# Walking an Antibody Fv Across the Surface of UPF0102 Protein GH141_04730

The target is the bacterial UPF0102 protein GH141_04730, and the binder is an antibody Fv made of a VH and a VL chain.

Target sequence: MNRKSLGRRGEEIAQRFLKKQGYRILARNFHTRWGELDIVAQDGAEVVFVEVKTRTSSDFVRPEEAVNFKKQDHLRKAAEIWLAKNYSLEPPPCRFDVVAVIIKKDNEPEIEHLRDAFQ

Starting design: VH: QVQLQQSGAELMKPGASVKISCKATGYTFTNYIIAWVKQRPGHGLEWIGEIDPSNGDTNYNEKFKGKATFTADTSSNTAYMQLSSLTSEDSAVYYCARHHKFIYVLAYWGQGTTLTVSS VL: DIQMTQTTSSLSASLGDRVTISCRASQDLDILFNWYQQKPDGTVKLLIYYADNLVSGVPSRFSGSGSGTDYSLTISNLEQEDIATYFCQQTLSYPRTFGGGTKLEIK

Predicted starting complex, target first:
């Protein structure tokens, strides 16, 4: 499975996971010149910007840092643009989450959901 | 109706400290950021920095580090700015203003607090 | 820090005129740019957010334009109440810097 199909599958898995947790999906792959929002979801009264990280068991060995500072900055700008297009100056409360998906050969995907991963 | 009510004018001597308050009404205080802005007579607006009342996180303009200190009291819905080691250059009108955590537009402003520092 | 430059510090115009106030950023802001009005009594209000979005209740004779590094505020059909100082601001990066202001007066 190439990286594009792996990433797409990981996003589909993350979306289904979030729906099962009671989230409503508002947008996927929202592109801006500063960056892309993988999933925008609603968790009750909150809008949640979700970064999806996908890997296979063969990739799992490498611990990776949380979303690095430059990526966080780009995601904040993309989030602001999404909010500007979907709300006026009074959007609901927001947060950033990370969903890590490990795709396994013969088992269900392993999912780690980091709520409020950065601000 | 969102309102930011600031404390009254202050007359201070060089070397003293002063604490300016900004009382918020008409919204959930911990859902929004309070920013502080300085305007000297005949000068433009200067962004001093901001505080997130929900967790006390601050961001200061480097120019004002060591001069300004922000606090917030969630029990009284009041933000404070303390200015230390006052000089004549601190004579200005100081504003508080509110923005959303993810939308950095200063949509609501306090009425301003005039600080005069005289020897 | 991102520098915001309003080259014109003071501007005089007649009632009914069309007035344009300019602001330039030292780097590309996309649209993360706002206009504020400060009345002579010191009251500050947001006029326009994200370059061209007019705040509800602001008269339609106000408009904003621009992107990247160059932005403009236009007042068509100037009225007495428009006497104020106008400030631009960038919100792309900390510190969230303002322009030096343009004081508008009626001849």
């Amino acid at each position: 499975m190439n990286r594009k199909s792996l990433g797409r599958r990981g996003e589909e898995i993350a979306q289904r996971f979030l729906k099962k947790q009671g989230y409503r999906i508002l947008a996927r792959n929202f592109h801006t010149r500063w960056g892309e929002l993988d999933i925008v979801a609603q968790d009750g009264a909150e809008v949640v910007f979700v970064e999806v990280k996908t890997r296979t068991s063969s990739d799992f060995v490498r611990p990776e840092e949380a979303v690095n500072f430059k990526k966080q900055d780009h995601l904040r700008k993309a989030a602001e643009i999404w909010l500007a297009k979907n709300y006026s100056l009074e959007p609901p409360p927001c947060r950033f989450d990370v969903v890590a998906v490990i795709i396994k050969k013969d088992n269900e995907p392993e999912i780690e959901h980091l709520r409020d991963a950065f601000q | 109706q969102v309102q930011l009510q600031q404390s009254g004018a202050e007359l201070m001597k060089p070397g003293a400290s002063v604490k300016i308050s900004c009382k918020a009404t008409g919204y959930t205080f911990t859902n929004y950021i309070i920013a502080w802005v300085k305007q000297r007579p005949g000068h433009g607006l200067e962004w001093i920095g901001e505080i997130d009342p929900s967790n006390g996180d601050t961001n200061y303009n480097e120019k004002f580090k060591g001069k300004a200190t922000f606090t917030a009291d969630t029990s009284s819905n009041t933000a404070y700015m303390q200015l230390s080691s006052l000089t004549s250059e601190d004579s200005a009108v100081y504003y508080c203003a509110r923005h959303h955590k993810f939308i950095y537009v200063l949509a609501y402003w306090g009425q301003g607090t005039t600080l005069t520092v005289s020897s | 820090d991102i520098q915001m430059t309003q080259t014109t510090s003071s501007l005089s115009a007649s009632l009914g005129d069309r007035v344009t106030i300019s602001c330039r950023a030292s780097q590309d802001l996309d649209i993360l740019f706002n206009w504020y009005q400060q009345k002579p009594d010191g009251t500050v209000k947001l006029l326009i957010y994200y370059a061209d979005n007019l705040v509800s209740g602001v008269p339609s004779r106000f408009s904003g334009s621009g992107s990247g590094t160059d932005y403009s505020l236009t007042i068509s059909n100037l009225e007495q109440e428009d006497i104020a100082t106008y400030f631009c601001q960038q919100t792309l990066s900390y510190p969230r810097t303002f322009g030096g202001g343009t004081k508008l007066e009626i001849k």

Structures and binding changes alike are computed predictions here, not measurements. Residues are numbered sequentially along each chain.

## 1. p.Tyr104Asn in VH

Tyr104 sat in CDR-H3. Its backbone hydrogen-bonded to the target's Glu80, a helix residue, and its ring lay against the same glutamate. The replacement was p.Tyr104Asn.

The p.Tyr104Asn variant is likely to bind the target more avidly than the starting design, so it became the parent.

Asn104 kept the backbone bond and the contact, and its side chain added a hydrogen bond to Glu80. VH Tyr32 also came to rest against target Glu90. A plausible reason is that a short polar amide suits a carboxylate better than a large ring does.

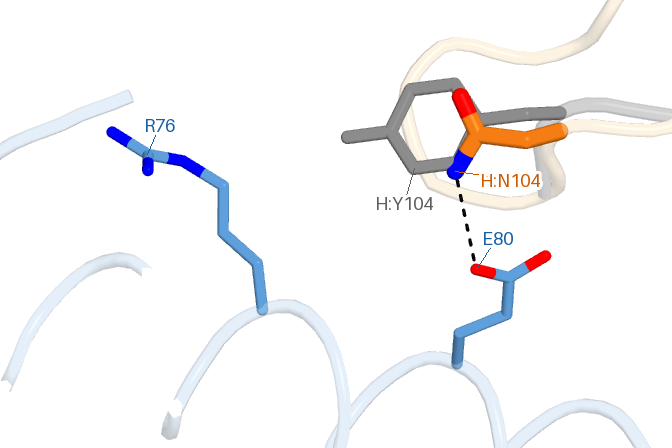
Close-up of p.Tyr104Asn in VH, with the old side chain in gray, the new one in orange, and target residues Arg76 and Glu80 in blue. Here and below, any dashes link polar atoms that lie close in one sampled model; the description keeps to bonds found in a majority of the models.

## 2. p.Tyr50Asp in VL

Tyr50, in CDR-L2, faced the same target helix. It hydrogen-bonded to Glu80 and touched both Glu80 and Ala84. The replacement was p.Tyr50Asp.

p.Tyr50Asp on the target: probable impairment, and a large one. The parent stayed as it was.

Asp50 still touched Ala84, but it placed a negative charge close to the negative Glu80, and the hydrogen bond was gone. VH Asn104 also lost its packing against Glu80. Repulsion between like charges is the likely cause.

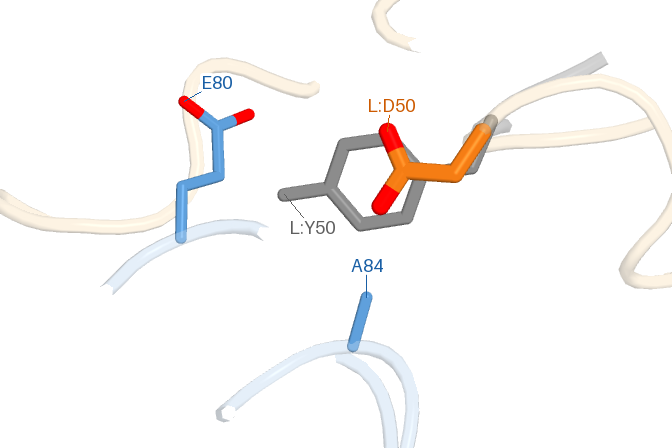
Close-up of p.Tyr50Asp in VL, with target residues Glu80 and Ala84.

## 3. p.Tyr49Leu in VL

Tyr49 is a framework residue just ahead of CDR-L2. In the parent it rested against Leu89, in a loop of the target. The replacement was p.Tyr49Leu.

The predicted affinity of the p.Tyr49Leu variant, set against the parent, comes out behind, and the parent was kept.

Leu49 still touched Leu89, and VH Ala107 joined it there. Elsewhere, VH Tyr32 lost its contact with Glu90, and VH Phe102 lost its contact with Phe49. Leucine is greasy enough for Leu89, but it lacks tyrosine's aromatic ring and hydroxyl, which may be what was missed.

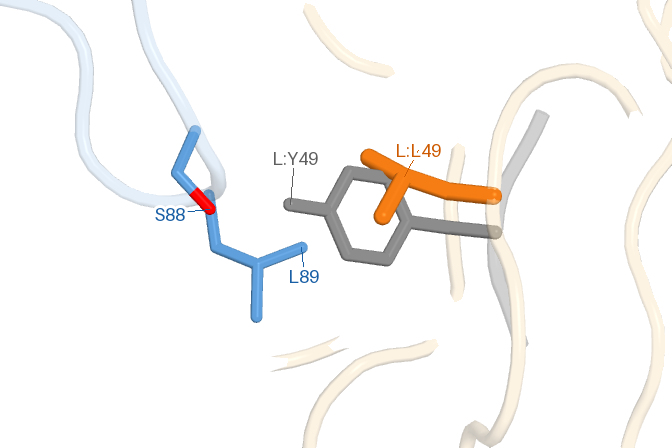
Close-up of p.Tyr49Leu in VL, with target residues Ser88 and Leu89.

## 4. p.Ile103Gln in VH

Ile103, in CDR-H3, made purely nonpolar contacts with the target's Leu83 and Pro91. The replacement was p.Ile103Gln.

Here's the takeaway for p.Ile103Gln: predicted binding improves, by a large margin. The new parent carried Asn104 and Gln103 in VH.

The Gln103 side chain hydrogen-bonded to the target backbone at Ser88 and Glu90 while touching Leu89 and Pro91. VL Tyr49 gained a contact with Ser88 and a hydrogen bond to the backbone of Leu89, and VH Ala107 reached Leu89. The likely reason is that this loop exposes polar backbone groups, which an amide can satisfy and isoleucine cannot.

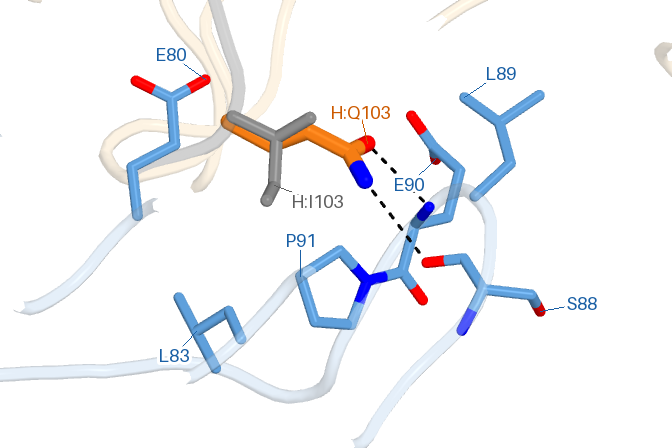
Close-up of p.Ile103Gln in VH, with target residues Glu80, Leu83, Ser88, Leu89, Glu90 and Pro91.

## 5. p.Asn104Ile/p.Leu32Phe/p.Ala51Val in VH and VL

This step joined one VH replacement, p.Asn104Ile, to two in VL: p.Leu32Phe in CDR-L1 and p.Ala51Val in CDR-L2. Asn104 bonded to Glu80 through both backbone and side chain. Leu32 lay against Glu80 and Ile81, and Ala51 had no steady contact with the target.

The p.Asn104Ile/p.Leu32Phe/p.Ala51Val variant is likely to bind the target more avidly than the parent, and all three replacements were carried forward.

Ile104 kept the backbone bond and the contact with Glu80 but gave up the side-chain bond. Phe32 held its old contacts and added Trp34 and Lys77. Val51 still touched nothing steadily. VL Asp30 gained a hydrogen bond to Trp34, while a few contacts with Leu89 and Arg33 were lost. The wider reach of the Phe32 ring is a reasonable explanation, but the step does not separate the three.

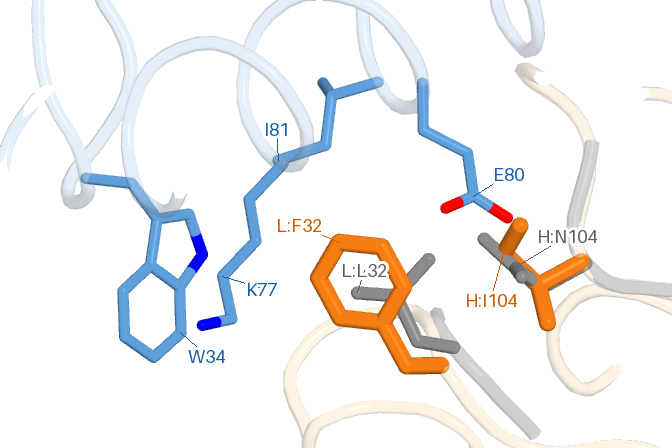
Close-up of p.Leu32Phe in VL and p.Asn104Ile in VH, with target residues Trp34, Lys77, Glu80 and Ile81.

## 6. p.Ile31Met in VL

Ile31, in CDR-L1, touched the target's Ile81. The replacement was p.Ile31Met, one nonpolar side chain for another.

p.Ile31Met on the target: probable wash. The parent was unchanged.

Met31 reached Glu80 and Ala84 as well as Ile81, and VH Phe102 and Ala107 picked up contacts with Ala79 and Leu89. The longer list brought no predicted gain, perhaps because the nonpolar character at this spot was already adequate.

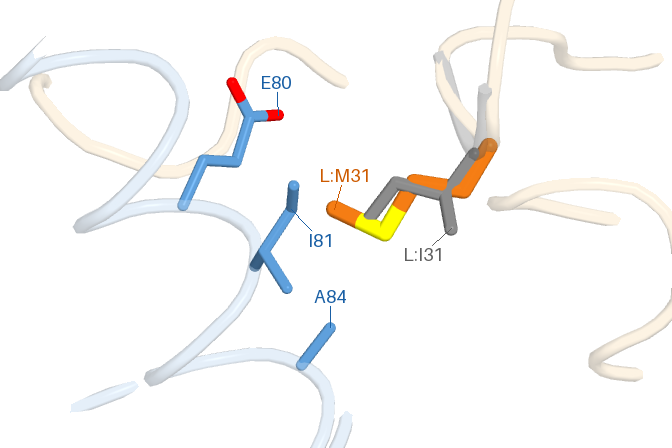
Close-up of p.Ile31Met in VL, with target residues Glu80, Ile81 and Ala84.

## 7. p.Asp52Ser/p.His100Asp/p.Phe102Met in VH

All three replacements were in VH. Asp52, in CDR-H2, had no steady contact with the target. In CDR-H3, the His100 side chain hydrogen-bonded to the backbone of Pro91 and Pro92 and lay against Pro91, while Phe102 filled a nonpolar patch formed by Phe49, Leu83, Cys94, Arg95 and Phe96.

The predicted affinity of the p.Asp52Ser/p.His100Asp/p.Phe102Met variant, set against the parent, comes out far behind. The parent was kept.

The model could not place this variant reliably on the target, so there are no new contacts to interpret. Changing two contacting residues at once may have been too much, but the share of each is unknown.

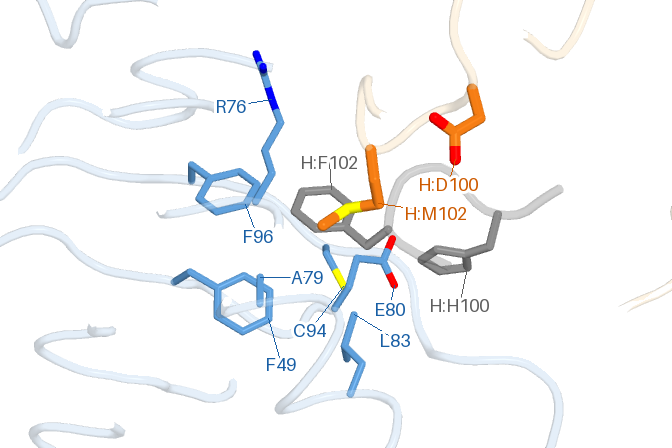
Close-up of p.Phe102Met and p.His100Asp in VH, with target residues Phe49, Arg76, Ala79, Glu80, Leu83, Cys94 and Phe96.

## 8. p.Ile104Val in VH

Ile104 hydrogen-bonded to Glu80 through its backbone, and its side chain touched the same residue. The replacement was p.Ile104Val, which trims one carbon.

Here's the takeaway for p.Ile104Val: predicted binding holds steady. The parent remained in place.

Val104 kept the backbone bond but not the side-chain contact. VH Tyr32 and VL Asp30 lost some packing, while VH Phe102 and Ala107 gained some. The backbone bond, which does not depend on the side chain's chemistry, may be the more important part of this position.

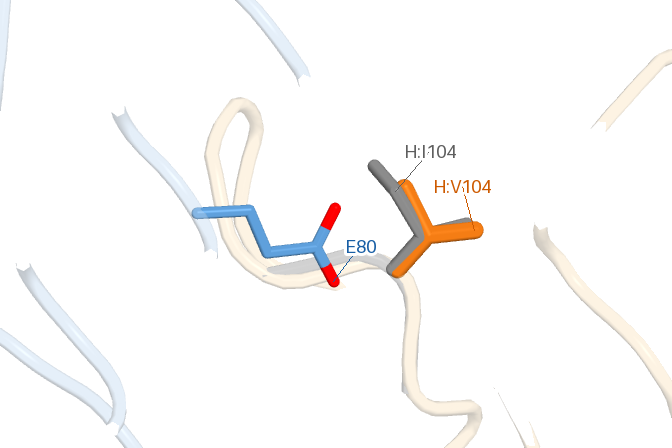
Close-up of p.Ile104Val in VH, with target residue Glu80.

## 9. p.Phe102Ile in VH

Phe102 still occupied the patch of Phe49, Leu83, Cys94, Arg95 and Phe96. This time it was replaced alone, by p.Phe102Ile.

The p.Phe102Ile variant is likely to bind the target about as well as the parent, which was retained.

Ile102 kept Leu83, Cys94 and Phe96, lost Phe49 and Arg95, and gained Ala79 and Glu80. The patch seems to need a sizeable nonpolar side chain, not specifically an aromatic one.

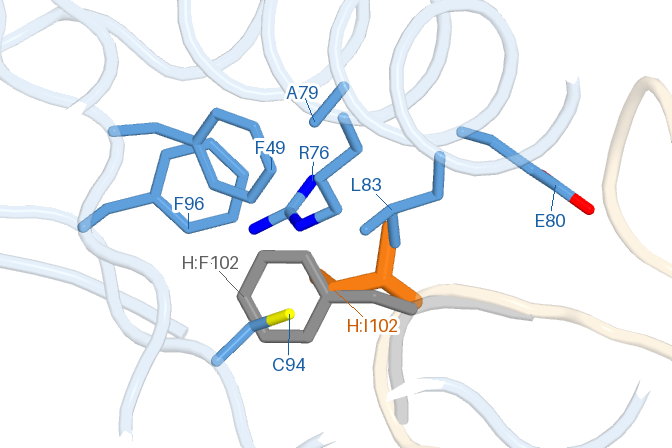
Close-up of p.Phe102Ile in VH, with target residues Phe49, Arg76, Ala79, Glu80, Leu83, Cys94 and Phe96.

## 10. p.Ala107Gly in VH

Ala107, near the end of CDR-H3, made only a marginal contact with Glu90. The replacement was p.Ala107Gly, which removes the side chain's single carbon.

p.Ala107Gly on the target: probable wash. The parent did not change.

Gly107 had no steady contact with the target, and neighboring Val105 moved against Leu89. So little was touched at the start that little could be lost.

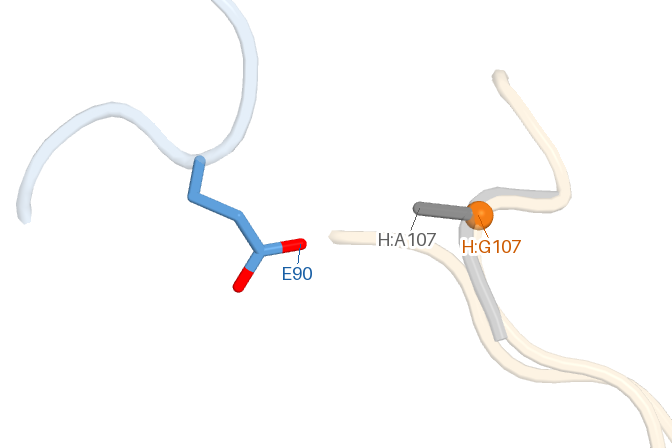
Close-up of p.Ala107Gly in VH, with target residue Glu90.

## 11. p.Asp28Ser/p.Asp30Leu/p.Ile31Asp in VL

All three replacements fell in CDR-L1. Asp28 formed a salt bridge with the target's Arg33. Asp30 lay against Arg33 and Trp34 and hydrogen-bonded to Trp34. Ile31 touched Ile81.

The predicted affinity of the p.Asp28Ser/p.Asp30Leu/p.Ile31Asp variant, set against the parent, comes out far behind. The parent was kept.

Ser28 and Asp31 had no steady contact, and Leu30 kept its packing but not its hydrogen bond. VH Tyr32 also lost its contacts with Glu90. Taking negative charge away from Arg33 and moving it toward nonpolar Ile81 probably hurt, though the three effects cannot be separated.

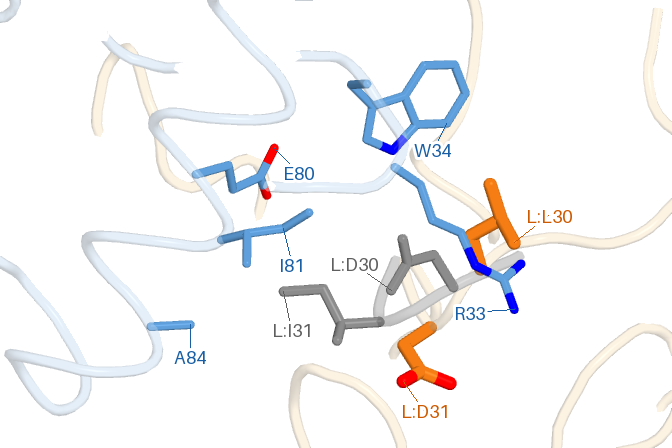
Close-up of p.Asp30Leu and p.Ile31Asp in VL, with target residues Arg33, Trp34, Glu80, Ile81 and Ala84.

## 12. p.Tyr32Asn/p.Arg98Tyr/p.Phe32Glu in VH and VL

In VH, p.Tyr32Asn (CDR-H1) and p.Arg98Tyr (CDR-H3) both altered partners of Glu90: Tyr32 hydrogen-bonded to it and Arg98 formed a salt bridge with it. In VL, p.Phe32Glu replaced the ring lying against Trp34, Lys77, Glu80 and Ile81.

Here's the takeaway for p.Tyr32Asn/p.Arg98Tyr/p.Phe32Glu: predicted binding deteriorates badly. The parent was kept.

Neither Asn32 nor Tyr98 touched the target steadily, although VH Tyr108 formed a hydrogen bond to Glu90. Glu32 set its negative charge close to Glu80. Lost charge pairing and new repulsion both fit the result, in unknown proportions.

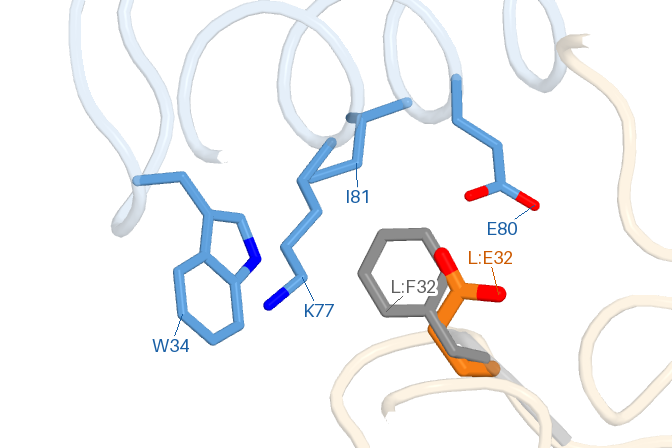
Close-up of p.Phe32Glu in VL, with target residues Trp34, Lys77, Glu80 and Ile81.

## 13. p.Gln103Arg in VH

The Gln103 side chain hydrogen-bonded to the backbone of Ser88 and Glu90 and touched Leu89 and Pro91. The replacement was p.Gln103Arg, longer and positively charged.

The p.Gln103Arg variant is likely to bind the target less avidly than the parent, which stayed in place.

Arg103 hydrogen-bonded to the backbone of Leu83, Ser88 and Leu89 and kept its packing. Meanwhile, His100 lost its bond to the Pro91 backbone, and Phe102 lost Phe49 and Arg95. The bulkier side chain may have disturbed its neighbors; its own contacts do not explain the drop.

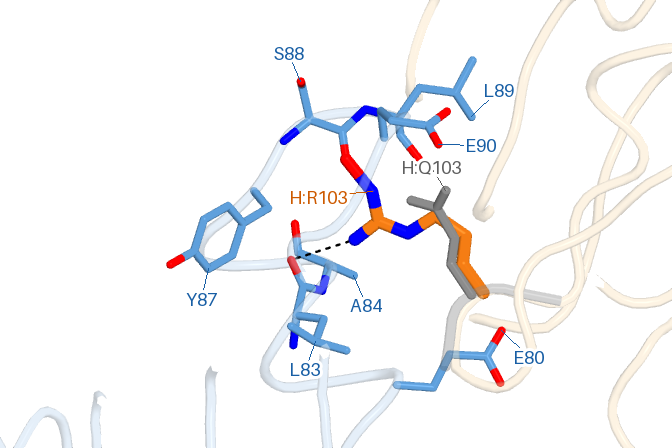
Close-up of p.Gln103Arg in VH, with target residues Glu80, Leu83, Ala84, Tyr87, Ser88, Leu89 and Glu90.

## 14. p.Ile104Thr/p.Val105Ser/p.Leu92Ala in VH and VL

Two replacements were in CDR-H3: p.Ile104Thr, at the residue bound to Glu80, and p.Val105Ser, at one that only grazed Leu89. The third, p.Leu92Ala, was in CDR-L3 of VL, where Leu92 lay against Trp34 and Lys77 and its backbone hydrogen-bonded to Lys77.

p.Ile104Thr/p.Val105Ser/p.Leu92Ala on the target: probable impairment. The parent was kept.

Thr104 kept its contacts and added a side-chain hydrogen bond to Glu80. Ser105 touched nothing steadily. Ala92 kept only the backbone bond, and Gln103 lost its bond to Ser88. The smaller nonpolar surface at position 92 is a likely contributor, but not an isolated one.

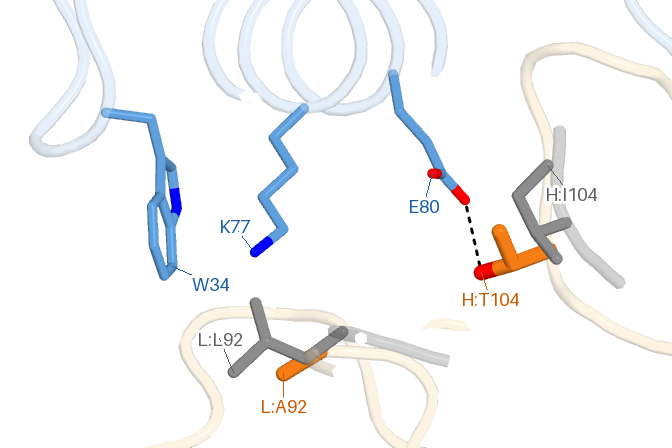
Close-up of p.Ile104Thr in VH and p.Leu92Ala in VL, with target residues Trp34, Lys77 and Glu80.

## 15. p.Ile104Asn in VH

Ile104 held Glu80 by its backbone bond and a side-chain contact. The replacement was p.Ile104Asn, restoring the earlier asparagine while Phe32 and Val51 stayed in VL.

The predicted affinity of the p.Ile104Asn variant, set against the parent, comes out even, so the parent stood.

Asn104 regained its side-chain hydrogen bond to Glu80 but lost the packing, a trade that may explain the balance. It also suggests that the gain in step 5 owed little to Ile104 and more to the VL pair.

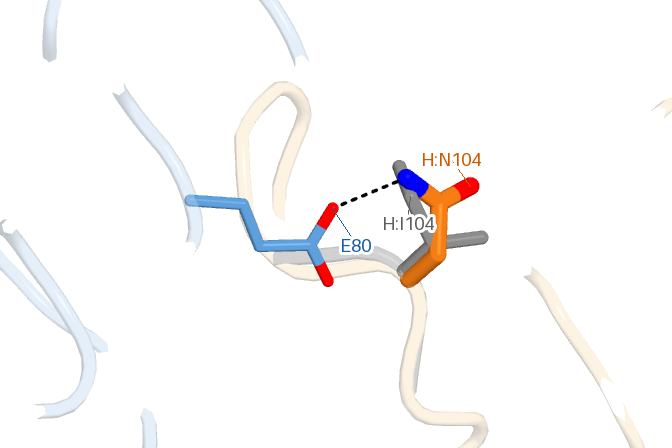
Close-up of p.Ile104Asn in VH, with target residue Glu80.

## The best design overall

The best design is the parent from step 5, predicted to bind far better than the start. It carries Gln103 and Ile104 in VH, and Phe32 and Val51 in VL.

Final design: VH: QVQLQQSGAELMKPGASVKISCKATGYTFTNYIIAWVKQRPGHGLEWIGEIDPSNGDTNYNEKFKGKATFTADTSSNTAYMQLSSLTSEDSAVYYCARHHKFQIVLAYWGQGTTLTVSS VL: DIQMTQTTSSLSASLGDRVTISCRASQDLDIFFNWYQQKPDGTVKLLIYYVDNLVSGVPSRFSGSGSGTDYSLTISNLEQEDIATYFCQQTLSYPRTFGGGTKLEIK

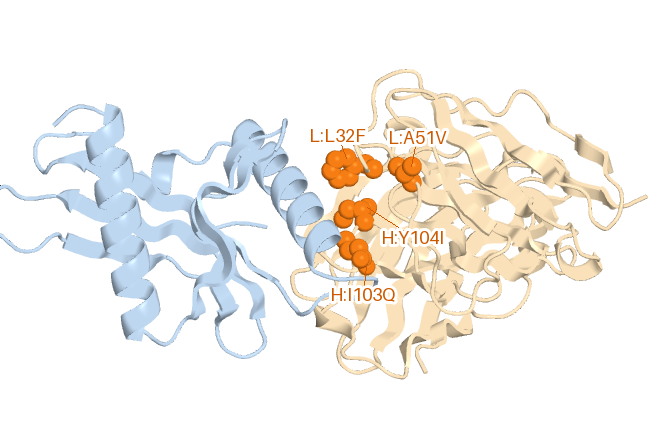
The whole final complex, with the target in pale blue, the binder in pale orange, and the side chains that differ from the start as orange spheres.

## What this target wants from a binder

The predictions favor a CDR-H3 that reads the target's 88–92 loop through polar contacts. VH position 103 is the clearest case: glutamine, an uncharged side chain that bonds to the loop's backbone, outranked both isoleucine and arginine. VH 102 wants a sizeable nonpolar residue, with phenylalanine and isoleucine level. VH 104 is forgiving: asparagine beat tyrosine, and isoleucine, valine and asparagine later ranked alike. VH 107 tolerates glycine.

Around Glu80, negative charge is the thing to avoid. Aspartate at VL 50 was strongly disfavored by itself, and glutamate at VL 32 appeared in a group that fared as badly. Tyrosine suits VL 50, and a broad nonpolar ring appears to suit VL 32. VL 49 favors tyrosine over leucine, and VL 31 accepts isoleucine or methionine.

Other lessons are less certain because the edits came together. They favor keeping Tyr32 and Arg98 in VH opposite Glu90, His100 in VH by the prolines, Asp28 and Asp30 in VL near Arg33, and Leu92 in VL against Trp34 and Lys77.